A minibinder for an NlpC/P60 domain

The surface our binder covers combines exposed aromatic and aliphatic side chains with several serines and a scattering of lysines and arginines. It belongs to an NlpC/P60 domain-containing protein from Bacillota, and the binder, 75 residues long, meets it with two helices and nearby loops. Nothing here rests on a binding experiment: every structure and every effect is a prediction.

The target sequence: MDQNEYKEKIETLIKKFKNVPFVHNGRSLEKGVDCLGFVVLFYKEFGIEVPDNDGKPIEKNWFKKDPERYIRGIQSLGKKAVSINELQPLDLVYFAISHNIITHTGIMIDNKRFVHMSPKSGFLVSKLERHWKRRFRGGIRLI

The starting binder: GIELDDDDVELVRMAISYDPQRQGEPSARTIAEVAGISVEAARSFLRYSRRHGYEDAAEVLREYLRDPEAWRRRQ

Co-folded model of the target and the binder:
């Protein structure tokens, strides 16, 4: 798939996901997705299979009981680590939002912006700069 | 006033949502950094927000910081 085909497919998927609500443990475009559900379904459109957690539902306060859950899932992907200056479209990015616990992920759509699902705001396109950049903790190339 | 853009407000929303202490010290530190206010002011805001049960504390924070006097008059 050439660069224009990737760009057009990403733009199509943005339109498809923009009205999908956030639903905890959601795995359906019709009913909703959470952050992981978004990542799983978005990558599926590119033929990329991402493990869907450890096979167990994620509790809403998981970070209190198992703060390493997210980073374990990311580490299980096990692929090439990517520095912030090497990020490309479709790289997975992950963040520690307000503490040193990885609690959030997104998918790069170019070298500056990423898409993600927010519990309150739903689907977002955000710039990897300023406070988001400060919270960036790593990137993974899945292809 | 202090102006928070949408990315700033979203970071605050996520910090509050994924706070291990439920609007505690990690959230206060994020708010202080993003909004450019003291950690103590952020703690006070979080206590106030929790006491009043705001559904979207981050948006209330944005409204308050933009024009604190107008916000107080509406209370």
């Amino acid at each position: 798939m050439d660069q224009n085909e990737y760009k057009e497919k990403i733009e199509t998927l943005i339109k498809k996901f923009k009205n999908v609500p956030f639903v905890h443990n959601g795995r359906s475009l019709e009913k909703g997705v959470d952050c992981l559900g978004f990542v799983v379904l978005f990558y599926k459109e590119f033929g990329i299979e991402v493990p869907d957690n450890d096979g167990k539902p994620i509790e809403k306060n998981w970070f209190k009981k198992d703060p390493e859950r997210y980073i374990r899932g990311i580490q299980s992907l096990g692929k090439k680590a990517v520095s912030i200056n090497e990020l490309q479209p479709l790289d997975l990015v992950y963040f520690a939002i307000s503490h040193n616990i990885i609690t959030h992920t997104g998918i790069m759509i170019d070298n500056k912006r990423f898409v993600h699902m927010s519990p309150k705001s739903g689907f977002l396109v955000s710039k990897l700069e300023r406070h988001w950049k400060r919270r960036f903790r790593g990137g993974i190339r899945l292809i | 006033g202090i102006e928070l853009d949408d990315d700033d407000v979203e970071l605050v929303r996520m910090a509050i949502s994924y706070d291990p202490q439920r609007q505690g010290e990690p959230s206060a530190r994020t708010i202080a950094e993003v909004a450019g206010i003291s950690v103590e002011a952020a703690r006070s805001f979080l206590r106030y927000s929790r006491r009043h049960g705001y559904e979207d504390a981050a948006e209330v924070l944005r409204e308050y910081l933009r024009d604190p006097e107008a916000w107080r008059r509406r209370q």

We compare each mutant with the reference, the best design so far. The first change is L11N, in the binder's first helix, where leucine rests against the target's His131, Trp132 and Arg135. It is predicted to impair binding severely. No reliable bound arrangement emerges, so we can only infer that a polar amide is a poor replacement for hydrocarbon beside these rings.

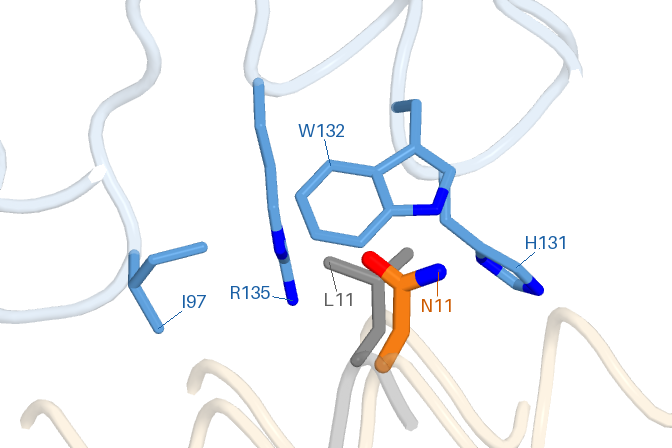
L11N, with the old side chain in gray, the new one in orange, and target residues Ile97, His131, Trp132 and Arg135 in blue. Throughout, dashed lines are the polar contacts of just the one model drawn; only those that persist from model to model count as bonds in the text.

In the second helix, P26T replaces a proline that lies against Ser98 and His99 of a target loop. This is predicted to improve binding, and the mutant becomes the reference. Threonine keeps both contacts and adds a hydrogen bond to His99, while the binder's Asp7 gains one to the backbone of target Lys127. Either the new bonds or relief from proline's backbone constraints could be responsible.

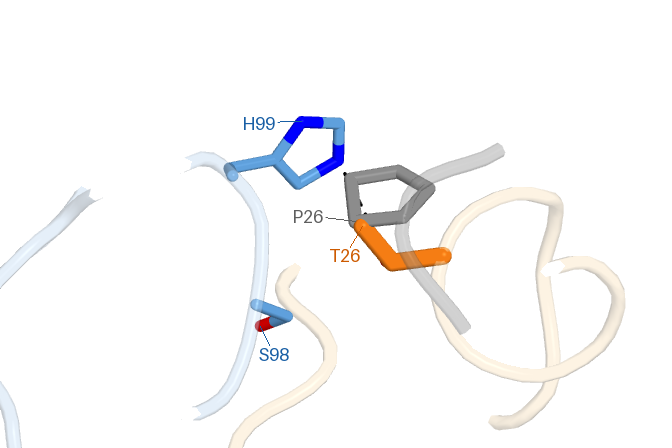
P26T beside target Ser98 and His99.

D7I changes that first-helix aspartate, which touches the target's Ser126 and makes backbone-mediated hydrogen bonds with Lys127 and Trp132. Isoleucine is predicted to diminish binding greatly. The binder can no longer be placed with confidence, plausibly because a hydrocarbon side chain cannot accept hydrogen bonds from the target strand.

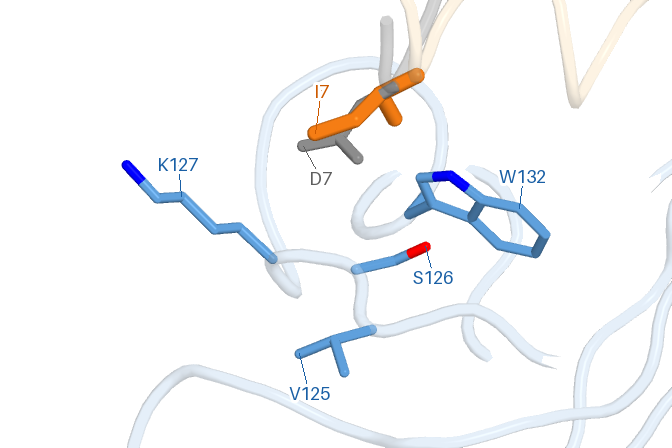
D7I with target Val125, Ser126, Lys127 and Trp132.

The binder's Glu33, in the second helix, forms salt bridges with target Arg134 and Arg135. Changing it through E33W is predicted to impair binding sharply. There is no trustworthy complex to inspect, but losing the charge while adding a bulky ring is a likely cause.

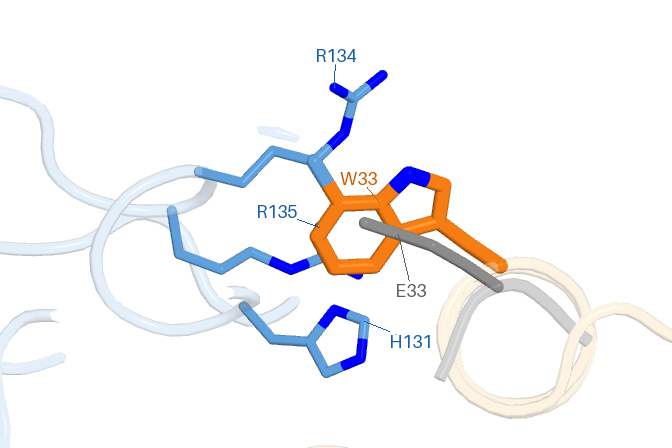
E33W near target His131, Arg134 and Arg135.

One turn earlier, T30D puts an acid where threonine only grazes the target's Ile97 and Arg135. The change is predicted to diminish binding. Aspartate does hydrogen-bond to target Ser98 and pair with Arg135, but the binder's Leu11 loses its contact with that arginine. The new salt bridge may come at the expense of existing packing.

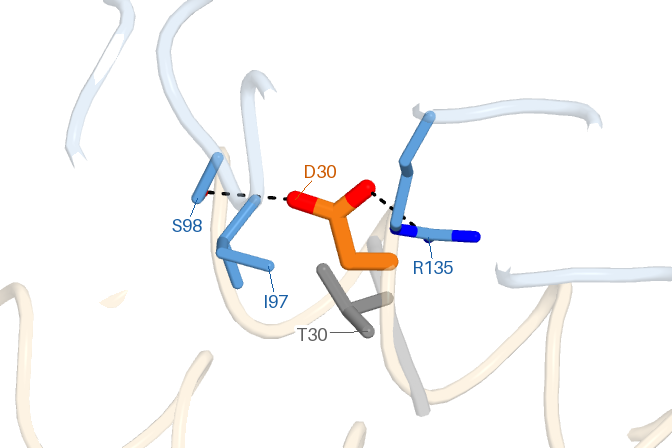
T30D with target Ile97, Ser98 and Arg135.

Back in the first helix, R13L replaces an arginine that leans on the target's Lys120. It is predicted to impair binding heavily. Leucine hardly reaches target Lys120 or Ser121, and the binder's Thr26 loses its hydrogen bond. Arginine's reach may be worth more than the removal of a positive charge near a lysine.

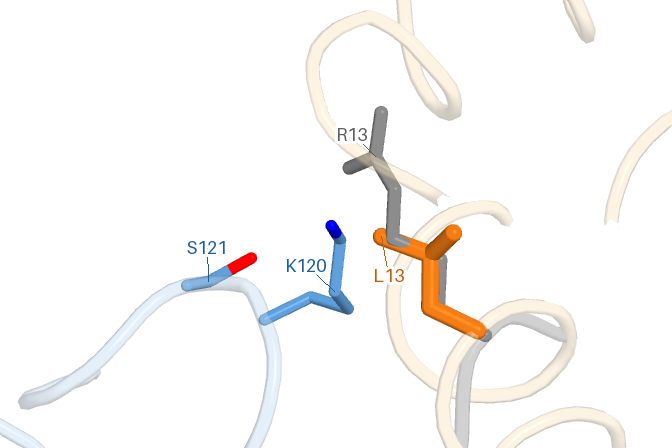
R13L beside target Lys120 and Ser121.

L11Y brings an aromatic ring to the spot where leucine meets target His131, Trp132 and Arg135. Predicted binding is essentially unchanged, and we keep the reference. Tyrosine holds the same partners, although the binder's Asp7 loses its contacts. The site seems to accept a larger side chain without net benefit.

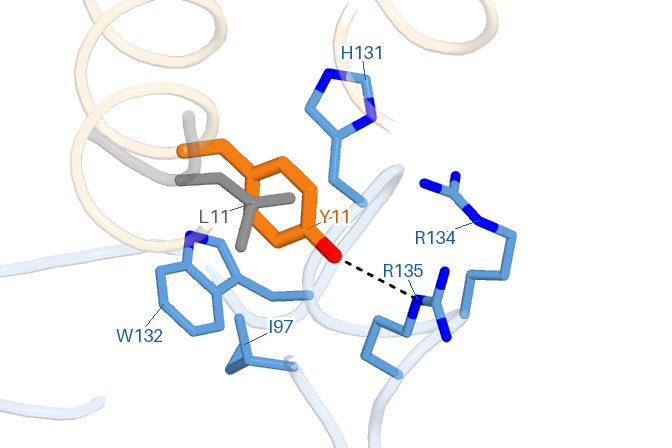
L11Y among target Ile97, His131, Trp132, Arg134 and Arg135.

With E33T, a small neutral residue replaces the glutamate that bridges target Arg134 and Arg135. This is predicted to diminish binding. Threonine only brushes the arginines and both salt bridges disappear, which suggests that the acid matters even when added bulk is not an issue.

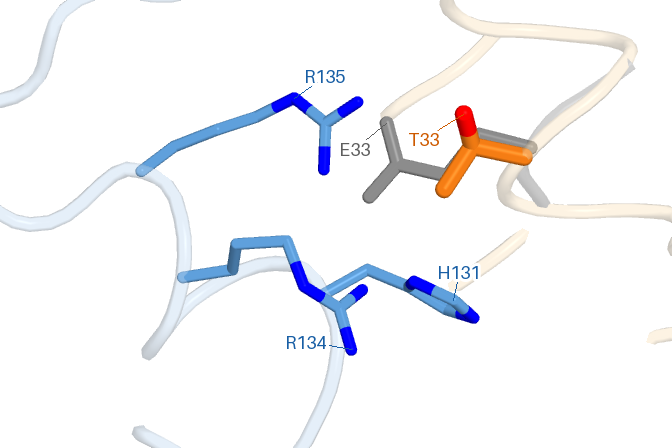
E33T near target His131, Arg134 and Arg135.

D56E lengthens an aspartate in a binder loop that sits against the target's Lys120. The extra methylene is predicted to impair binding drastically. Glutamate finds no lasting partner, and the binder's Arg13 also lets go of Lys120. Since the charge is the same, the fit around this lysine probably depends on geometry.

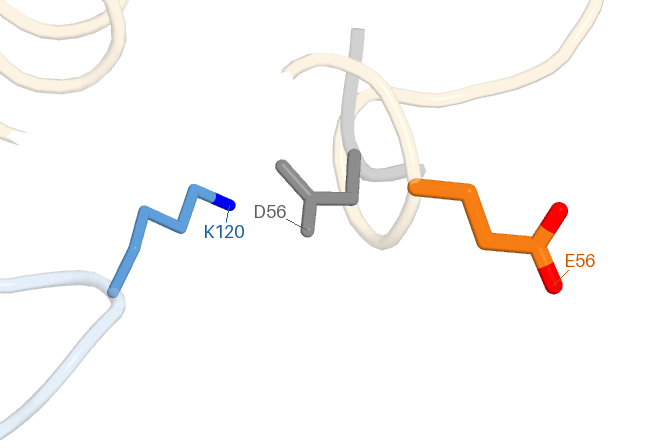
D56E beside target Lys120.

T30E places a longer acid at the threonine that skims target Ile97 and Arg135. It is predicted to diminish binding. Like aspartate, glutamate pairs with Arg135, and again the binder's Leu11 loses contact with that residue. Seeing this with both acids supports the idea that they compete with useful packing.

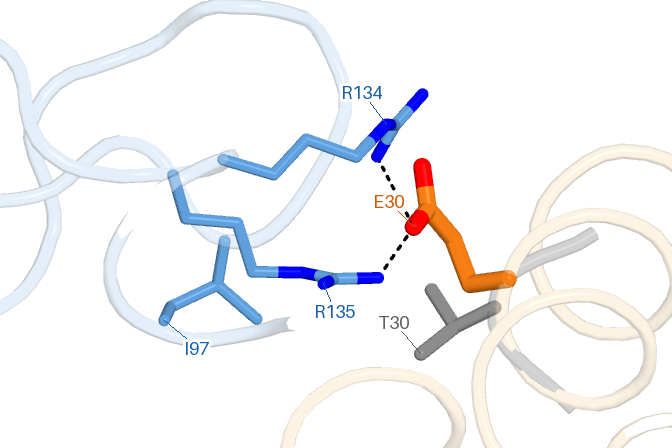
T30E with target Ile97, Arg134 and Arg135.

L11V shortens the leucine lying against target His131, Trp132 and Arg135. Valine is predicted to boost binding, and it joins Thr26 in the new reference. It retains those partners, while the binder's Asp7 and Glu10 now settle against Trp132, and Glu10 gains a hydrogen bond to target Ser118. A compact nonpolar residue may let its neighbors sit closer.

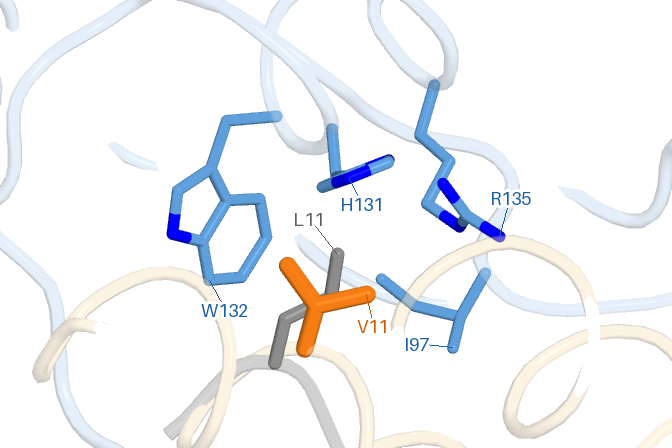
L11V among target Ile97, His131, Trp132 and Arg135.

In this reference, the binder's Asp7 hydrogen-bonds to the target's Ser126 and Lys127 backbone and touches Trp132. The change D7T is predicted to impair binding profoundly. Threonine keeps only a glancing contact with Trp132. Taken with the isoleucine result, this suggests that the site needs the carboxylate, dislikes beta-branching, or both.

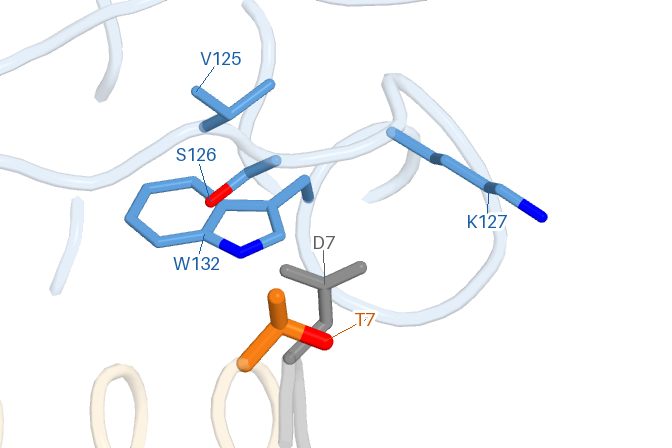
D7T with target Val125, Ser126, Lys127 and Trp132.

T26A trims the threonine, which at this stage rests on target Ser98 and His99 without a steady hydrogen bond. The change is predicted to improve binding, so we carry Ala26 forward with Val11. Alanine touches only His99, and the contacts do not explain the gain. Helix propensity rises from proline to threonine to alanine, so a better-formed helix is one possible reading.

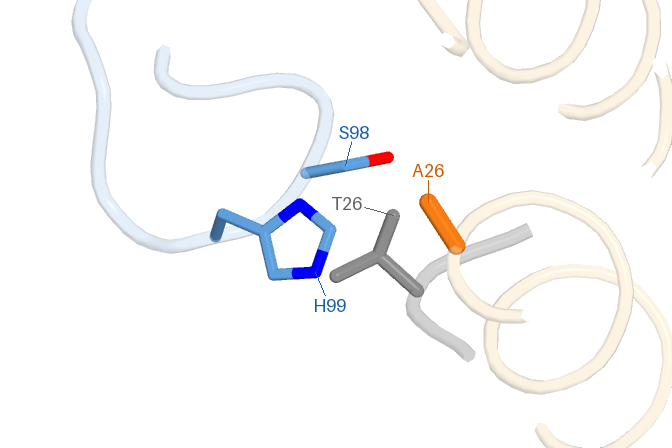
T26A beside target Ser98 and His99.

E33K reverses the charge of the glutamate paired with target Arg134 and Arg135. The reversal is predicted to diminish binding. Lysine lies against Arg134, but like charges now meet where the salt bridges were. Every replacement here points to a preference for the acid, with tryptophan's bulk perhaps explaining its larger penalty.

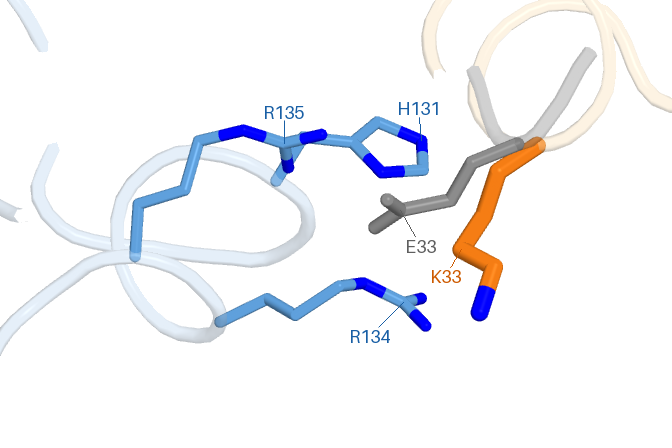
E33K near target His131, Arg134 and Arg135.

In the third helix, E40R reverses a charge that has no persistent contact with the target. It is predicted to leave binding much as it is, and the reference stands. Arginine finds no partner either, so the position is probably too remote to matter, although the binder's Asp5 picks up a salt bridge to target Arg130.

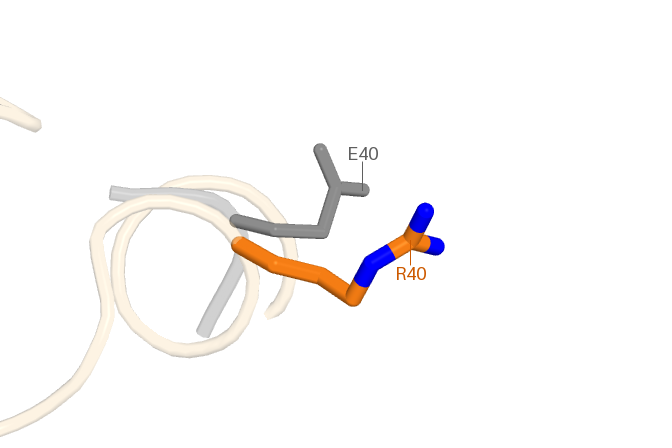
E40R, with no target residue close enough to be drawn.

R29E swaps a second-helix arginine, which has no regular target partner, for glutamate. The predicted effect on binding is negligible, and we retain arginine. Glutamate and the binder's Gln21 both form hydrogen bonds to target His99. Such bonds may do little more than replace ones made with water.

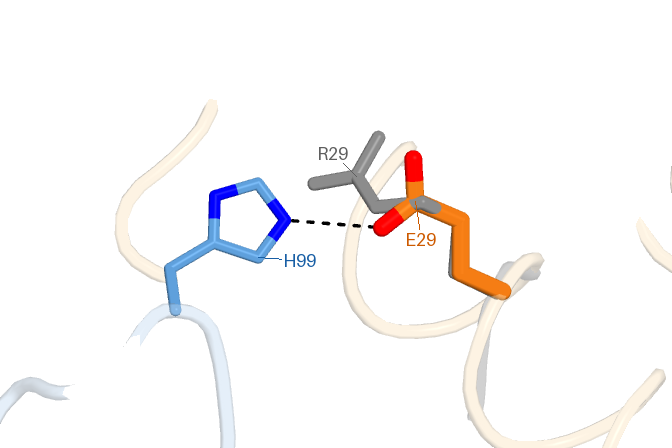
R29E beside target His99.

D8E extends the first-helix aspartate that forms a salt bridge with target Arg130. This is predicted to impair binding strongly. Glutamate turns to target His131 instead, and the neighboring binder residue Asp7 loses its hydrogen bonds to target Ser126 and Lys127. The binder's Asp5 takes up Arg130, but that apparently cannot make up for the disturbance.

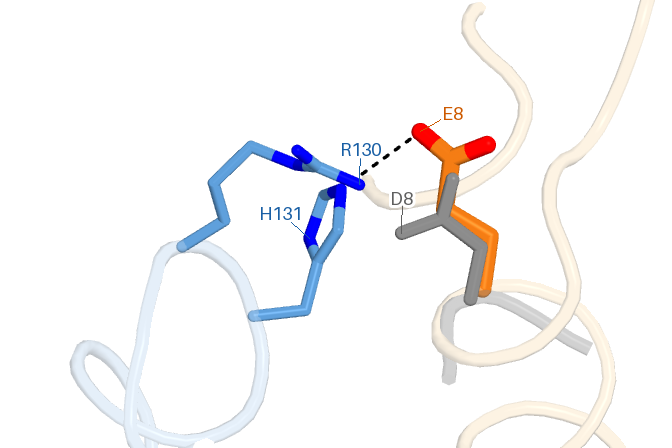
D8E with target Arg130 and His131.

The best design overall carries L11V and P26A, the latter reached by way of threonine. Together these changes are predicted to boost binding greatly over the start, and the interface is modelled with confidence.

Its sequence: GIELDDDDVEVVRMAISYDPQRQGEASARTIAEVAGISVEAARSFLRYSRRHGYEDAAEVLREYLRDPEAWRRRQ

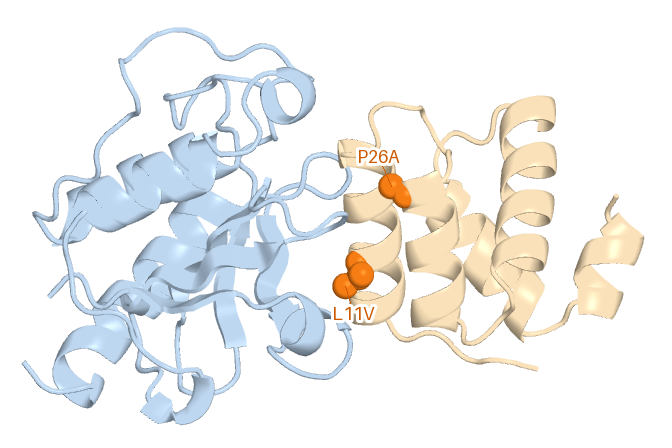
The whole final complex, with the target in pale blue, the binder in pale orange, and the changed side chains Val11 and Ala26 as orange spheres.

So what does this target want from a binder? The predictions favor a first helix with a compact nonpolar residue at position 11, against target His131, Trp132 and Arg135, and aspartates at 7 and 8, facing the target's Ser126 strand and Arg130. They also favor binder Arg13 and Asp56 around target Lys120, glutamate at 33 opposite the arginine pair, and alanine at 26. The binder's Glu10, Met14 and Tyr18 contribute further contacts, though no mutant tests them.

The predictions argue against a small polar residue at 11, an acid at 30, leucine at 13, and giving up the acid at 7 or 33. They also disfavor lengthening the aspartates at 8 and 56. On this positively charged surface, an acid appears to help only when its position and reach suit the contacts around it.